The target is a sulfotransferase family protein from Paracoccaceae.

Target sequence: MEMIYHIGAHCTDEGRLLKCLLKNRGTLSRQGIIVPAPGRYRPVLREMLISLRGQAASAEQQQIILDAVMDEDTADRLIFSNESFLCMAQKVLDQHMLYPMAGEKSNWLSQLFPDAPCTFFLALRNPATFIPALFQRSNEKDFATFVAGVDPMRLAWSDMVRRIRNANPQVELVVWCNEDTPLIWDELLQVLSGHDGSVELRGSLDFLSTLMSEAGFKRLSAYLETNPPTDLVQRRKVIAAFLDKYAIPEAVEEELDLPGWTPELVDALTARYEEDLFVIEALEDVQFLAP

Starting binder: MAFRFEAERVDEGRIRIRIRYPAEGSERFFELLDRYEEDPDSLDDDEQIELLRFAPGIAEEDISEETVPELFRKYFRRS

Predicted starting complex, target first:
């Protein structure tokens, strides 16, 4: 049985991947792929992680988890999703790092089923939009207090990825840019779910429908129906063209009034993010999903 | 990467951040697609080739002067 954890990051897909997997849980279950509703596992996993504090779970403790999340006697793949697996959102930015405790906390997850194959799934996001998104979700009313003197130019996803990998040398790690999600949605669903491709998952266009006008989405859907995809490069080219033409402002724009958040800082953070992504893509033990 | 970020000043103290998904030839694609949808017979052979390069069911290497008439009829015929 493979253990699959979608561990974040915060403020990335906002549960859209999990929602789509749950929509297909009957089809996936017939392939031995179990996607539990989060209410079945999030409390019990949190309690166990706190109690164990990185110790390996006993066979009895593992059975308590399995009894809570599956009605089946066996499964080939069990998928958990929680953006807060590694920490609460308030702990993401600390010590001039993104997720300073990610190595330790991800290791605690892997120790829940210490003898099972384990894979982590992690979306990254441009710090220029990620930090404001974290602030907007927080209880803090003052942005300067929220960032607490952290220099955003020092933040690197590659440092977080290395901490996770170093703490978990036997765990597989799958990473992607949240910004690429509209173009890689189908591939991401397939890799995350592990289905054998003999079935078509429902809702493969649901995410795109939220990003563009009703007219644009109808036109895209009709175009793809007439031209069923067999070439991934051309499919992504078409999706990008429709998205660029028909994207609704709410999906692709945000306005910010935050101290120090200038176009120059956004450009610098963006360049830093792009450089950092090249570093991550070059890591040998990380699967990077890109268009 | 498939995205581009654009940032600009909107107002005193306010900025706008926009994400774009540029696609090479997309403006031309929609120009041809608009013409095709209005009148399927309006495209010449070269314009048909340009549209076929956006057909997600066709690999770029399968598009040639020899295959264009049949491929265009198959994927862009009137419904």
């Amino acid at each position: 049985m493979e253990m699959i954890y979608h561990i974040g990051a915060h403020c990335t897909d906002e549960g859209r991947l999990l929602k789509c997997l749950l929509k297909n849980r009957g089809t996936l279950s017939r392939q031995g792929i179990i996607v539990p509703a989060p209410g079945r596992y999030r409390p019990v996993l949190r309690e166990m992680l706190i109690s164990l504090r990185g110790q390996a779970a006993s066979a009895e403790q593992q059975q308590i988890i399995l009894d809570a999340v599956m009605d089946e006697d066996t499964a080939d793949r069990l998928i958990f999703s929680n953006e807060s697996f590694l920490c609460m959102a308030q702990k993401v930015l600390d010590q001039h790092m993104l997720y300073p405790m990610a190595g330790e906390k991800s290791n605690w997850l892997s120790q829940l089923f210490p003898d099972a194959p384990c894979t982590f799934f992690l979306a990254l996001r441009n710090p220029a939009t990620f930090i404001p998104a974290l602030f907007q979700r927080s209880n803090e009313k003052d942005f300067a207090t929220f960032v607490a003197g952290v220099d955003p130019m020092r933040l690197a996803w590659s440092d977080m990825v290395r901490r996770i990998r170093n703490a978990n040398p036997q765990v597989e790690l799958v990473v992607w840019c949240n910004e690429d999600t509209p173009l890689i949605w189908d591939e991401l669903l397939q890799v995350l779910s592990g289905h054998d491709g003999s079935v078509e998952l429902r809702g493969s266009l649901d995410f795109l429908s939220t990003l563009m006008s009703e007219a644009g989405f109808k036109r895209l859907s009709a175009y793809l129906e007439t031209n069923p995809p067999t070439d991934l490069v051309q499919r992504r080219k078409v999706i990008a063209a429709f998205l660029d033409k028909y994207a609704i402002p709410e999906a692709v724009e945000e306005e910010l009034d935050l101290p120090g958040w200038t176009p120059e800082l956004v450009d610098a953070l963006t360049a830093r993010y792009e450089e950092d992504l090249f570093v991550i893509e070059a890591l040998e033990d990380v699967q990077f999903l890109a268009p | 990467m498939a995205f581009r970020f654009e940032a600009e000043r909107v107002d005193e103290g306010r900025i706008r951040i926009r994400i774009r998904y540029p696609a090479e030839g997309s403006e031309r694609f929609f120009e041809l697609l608009d013409r095709y949808e209005e009148d399927p017979d309006s495209l010449d052979d070269d314009e048909q080739i340009e549209l076929l390069r956006f057909a997600p069911g066709i690999a770029e290497e399968d598009i040639s002067e020899e295959t264009v008439p049949e491929l265009f009829r198959k994927y862009f015929r009137r419904s």

All structures and binding outcomes here are computational predictions, not measurements.

## Design 1

What does P22I+R53M+A59L do to the starting binder?

Prediction: Little changes, and the start remains the running best. Binder M53 keeps the hydrogen bond to target Q234, which uses the backbone and needs no arginine. Binder L59 gains packing against Q234, while I22 only grazes the target.

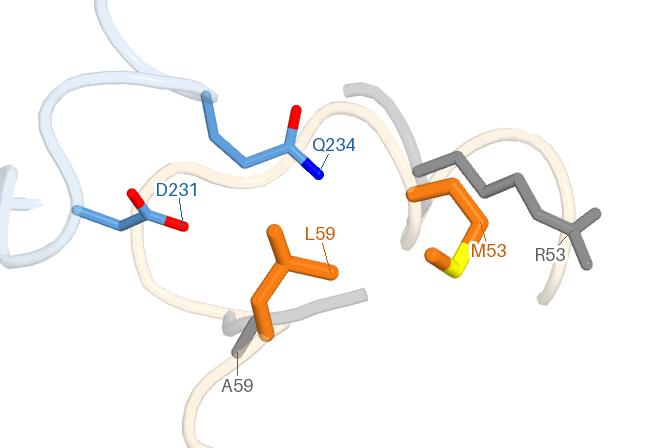
R53M and A59L beside target D231 and Q234, with old side chains gray, new ones orange and target residues blue. In every panel, a dashed line is a polar contact in that particular model; the text follows the consensus of the predictions, so the two can differ.

## Design 2

How does M1R+R20V fare?

Prediction: A predicted gain makes this the running best. Binder R1 still rests against target L277, and trades packing on E274 for a salt bridge with E281. Binder V20 gives up a bridge to target D244. The new charge pair plausibly drives the gain, though neither mutation is tested alone.

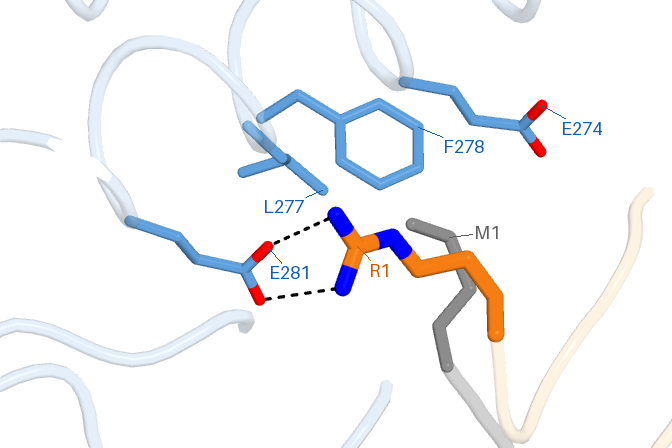
M1R with target E274, L277, F278 and E281.

## Design 3

What should we expect from A2P+R77K?

Prediction: The pair is predicted to be tolerated, without displacing the running best. Binder P2 adds contact with target L183, but its neighbor F3 loses target Y273. Neither arginine nor lysine at binder position 77 touches the target steadily here.

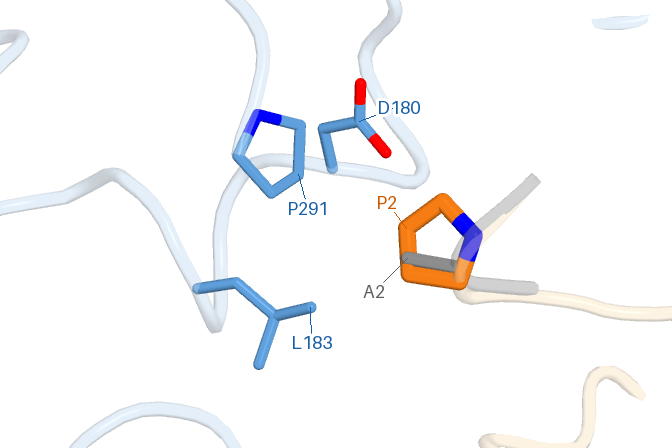
A2P with target D180, L183 and P291.

## Design 4

Does E8D+L33N+I58K help or hurt?

Prediction: It brings a predicted loss and is dropped. Binder L33 lies against target R219 and Y223, whereas polar N33 holds neither. Binder position 58 also loses its backbone hydrogen bond to target Q234. Either could matter more than E8D, at the fringe of the interface.

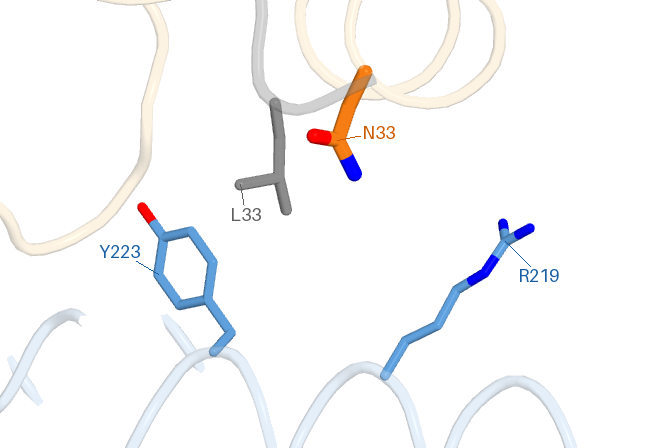
L33N with target R219 and Y223.

## Design 5

Where does R18D+A23Y+F76L lead?

Prediction: The set is predicted to be damaging, so the running best stands. Binder R18 forms a salt bridge with target E253, and D18 puts a like charge there, probably causing repulsion. Binder L76 hardly reaches target Y223 and N227, which phenylalanine covers. Binder Y23 exchanges target D244 for K237, with an effect we cannot separate.

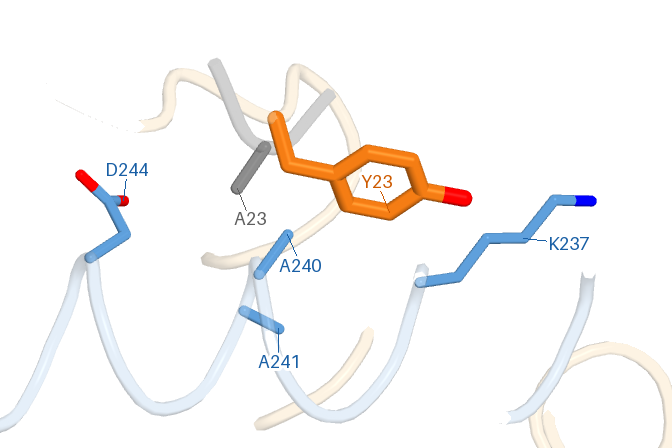
A23Y with target K237, A240, A241 and D244.

## Design 6

What happens with F3Q+G13N+F30A?

Prediction: A large predicted loss rules it out. Binder Q3 hydrogen-bonds to target D180 but lacks the ring's packing against C177 and Y273. Binder A30 abandons the whole patch formed by target R219, A241, F242, K245 and Y246. Since binder position 13 stays peripheral, removing two aromatic anchors is the likely cause.

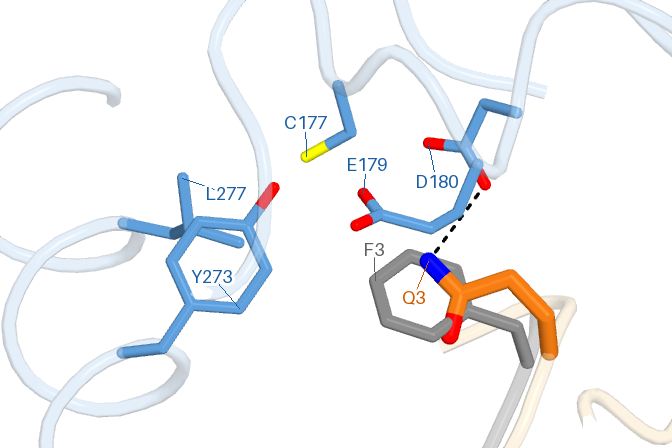
F3Q with target C177, E179, D180, Y273 and L277.

## Design 7

How would you judge F5L+E8K+R78A?

Prediction: The outcome is neutral, and the mutations are not kept. Binder L5 settles against target T129 in place of N126, E179 and T270, suggesting that a smaller hydrophobic side chain can serve here. Binder positions 8 and 78 have little contact to lose.

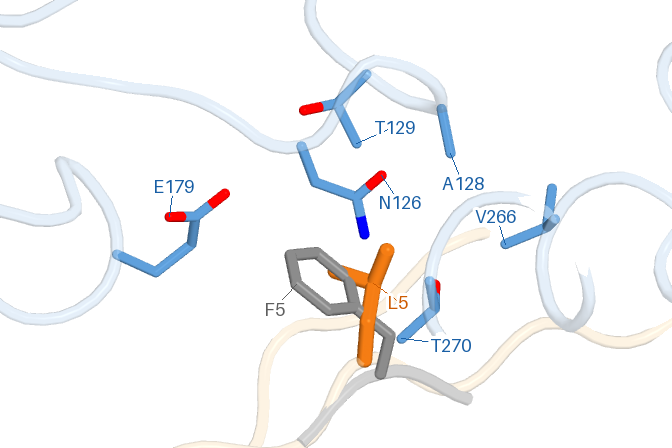
F5L with target N126, A128, T129, E179, V266 and T270.

## Design 8

What follows from E8A+Y21E+L33F?

Prediction: This is a predicted loss, leaving the running best in place. Binder Y21 hydrogen-bonds to the backbone of target E179 and lies against P182 and L243. Glutamate only skims these residues, and its charge probably suits neither a hydrophobic patch nor an acidic neighbor. Binder F33 retains leucine's partners and A8 stays marginal, so suspicion falls mainly on Y21E.

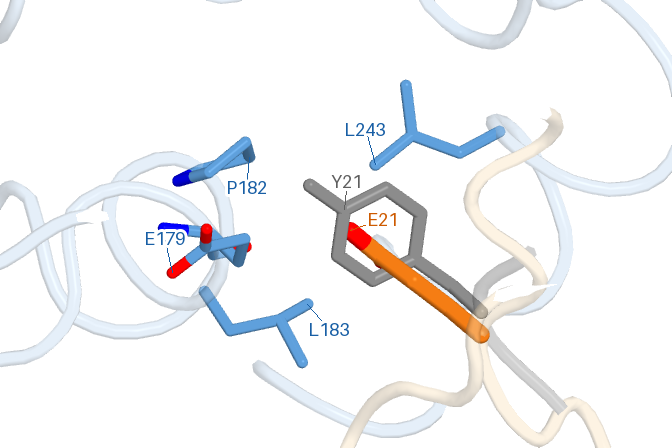
Y21E with target E179, P182, L183 and L243.

## Design 9

Which way does V20R+F76Y move the design?

Prediction: It stays about level, and the running best holds. Binder R20 recovers the salt bridge to target D244, and binder Y76 adds a hydrogen bond to target Y223. Meanwhile, binder A23 and S26 lose their contacts with D244, which may offset the additions.

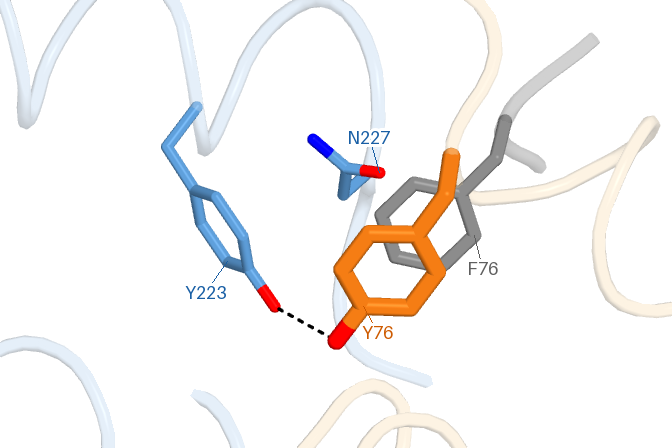
F76Y with target Y223 and N227.

## Design 10

What do you make of G13K+I19L+P56F?

Prediction: The combination is predicted to be advantageous and becomes the running best. Binder L19 preserves the backbone pairing with target V252, and binder K13 remains peripheral. In the binder's second helix, F56 lies against target N227, P229 and T230, giving up several of proline's contacts, including backbone hydrogen bonds. Nearby, binder F54 gains target A241, and the backbone of binder G57 bonds to target Q234. This mixed exchange does not clearly explain the gain.

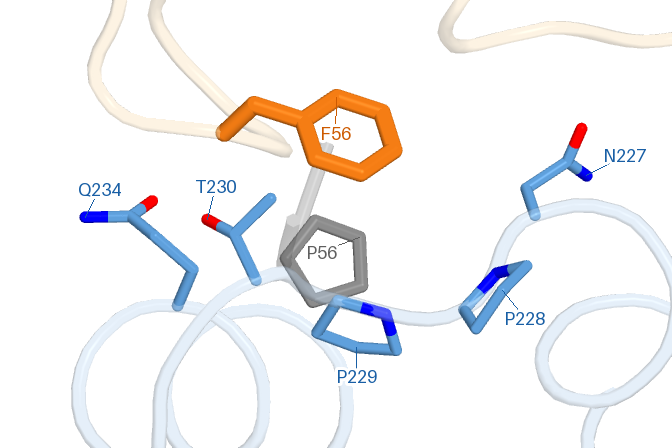
P56F with target N227, P228, P229, T230 and Q234, the old binder overlaid on the new pose.

## Design 11

How does V20R+A23V+S79P compare?

Prediction: All three are carried forward on a predicted gain. Binder R20 again bridges to target D244, while binder V23 keeps target A240 and A241 and trades D244 for K237. Binder P79 makes no lasting contact. Because V20R brings no net benefit in design 9, valine's added hydrophobic bulk is a plausible contributor, although the surrounding sequence differs.

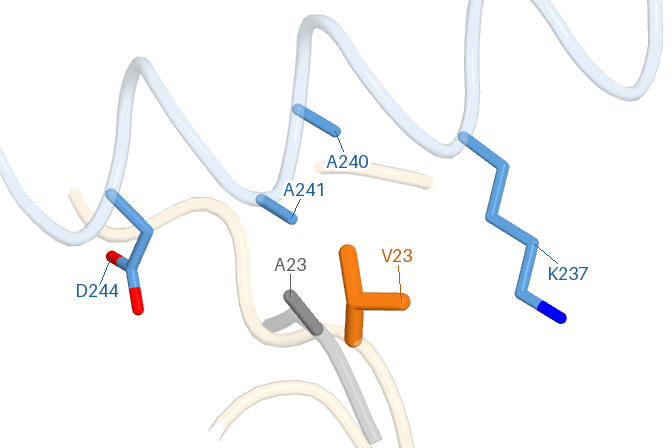
A23V with target K237, A240, A241 and D244.

## Design 12

What is the effect of R16Q+L19M?

Prediction: Predicted binding is essentially unchanged, so neither mutation is adopted. Binder Q16 loses salt bridges to target E253 and E255 but still leans on E255, and binder M19 keeps the backbone bond to target V252. Those two bridges appear dispensable here.

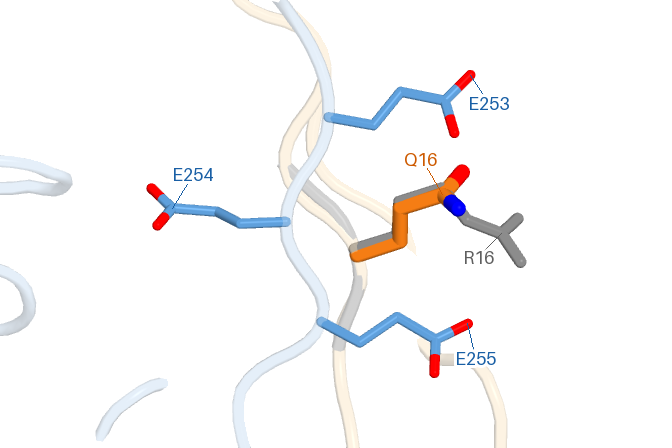
R16Q with target E253, E254 and E255.

## Design 13

What comes of R1Y+F3A+F54L?

Prediction: These mutations are predicted to be damaging and are discarded. Binder Y1 gives up the bridge to target E281 and takes over C177 and Y273, which binder A3 no longer reaches. Binder L54 loses phenylalanine's hold on target K237 and A241. As in design 6, removing F3 accompanies a loss, but the other mutations may share the blame.

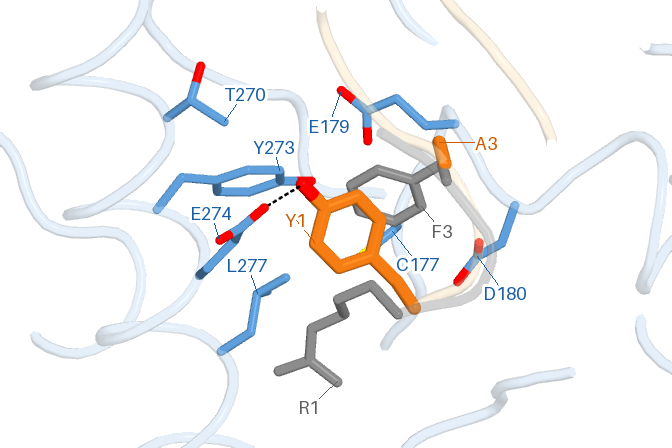
R1Y and F3A with target C177, E179, D180, T270, Y273, E274 and L277.

## Design 14

How does the binder respond to L19R+Y21I?

Prediction: The pair is predicted to be tolerated, and the running best stays. Binder R19 maintains the backbone bond to target V252. Binder I21 loses tyrosine's hydrogen bonds but still meets target L183 and A240. Set beside Y21E, this suggests that hydrophobic packing matters more here than the hydroxyl.

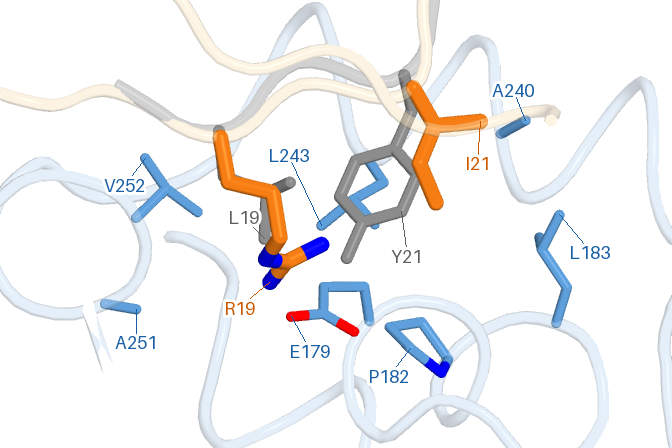
Y21I and L19R with target E179, P182, L183, A240, L243, A251 and V252.

## What this target wants

Design 11 is the overall best, a large predicted gain over the start with a confidently modelled interface. It carries M1R+G13K+I19L+A23V+P56F+S79P, with position 20 back to arginine.

Final binder: RAFRFEAERVDEKRIRIRLRYPVEGSERFFELLDRYEEDPDSLDDDEQIELLRFAFGIAEEDISEETVPELFRKYFRRP

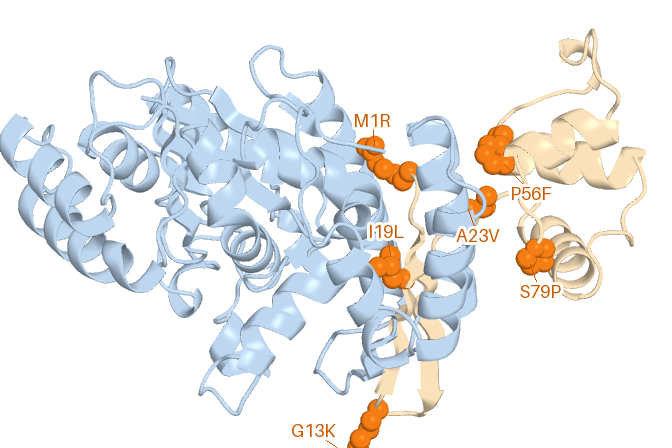
The final complex, with the target pale blue, the binder pale orange and side chains that differ from the start as orange spheres.

The predictions favor a binder strand whose positions 15, 17 and 19 pair with the backbone of target L256, E254 and V252, with position 19 accepting varied side chains. Around it, they favor aromatic anchors: binder F3 against target C177 and Y273, binder F30 against target A241 and F242, and probably binder F54, F56 and F76. Hydrophobic side chains appear to suit binder positions 5, 21 and 33, with a compact one at 23.

Arginine is favored at binder positions 1 and 18, facing target E281 and E253, while salt bridges from binder positions 16 and 20 seem optional. The predictions argue against acids at binder positions 18 and 21, a small polar residue at 33, and stripping the anchors of their rings. Because every design combines mutations, each of these preferences remains an inference.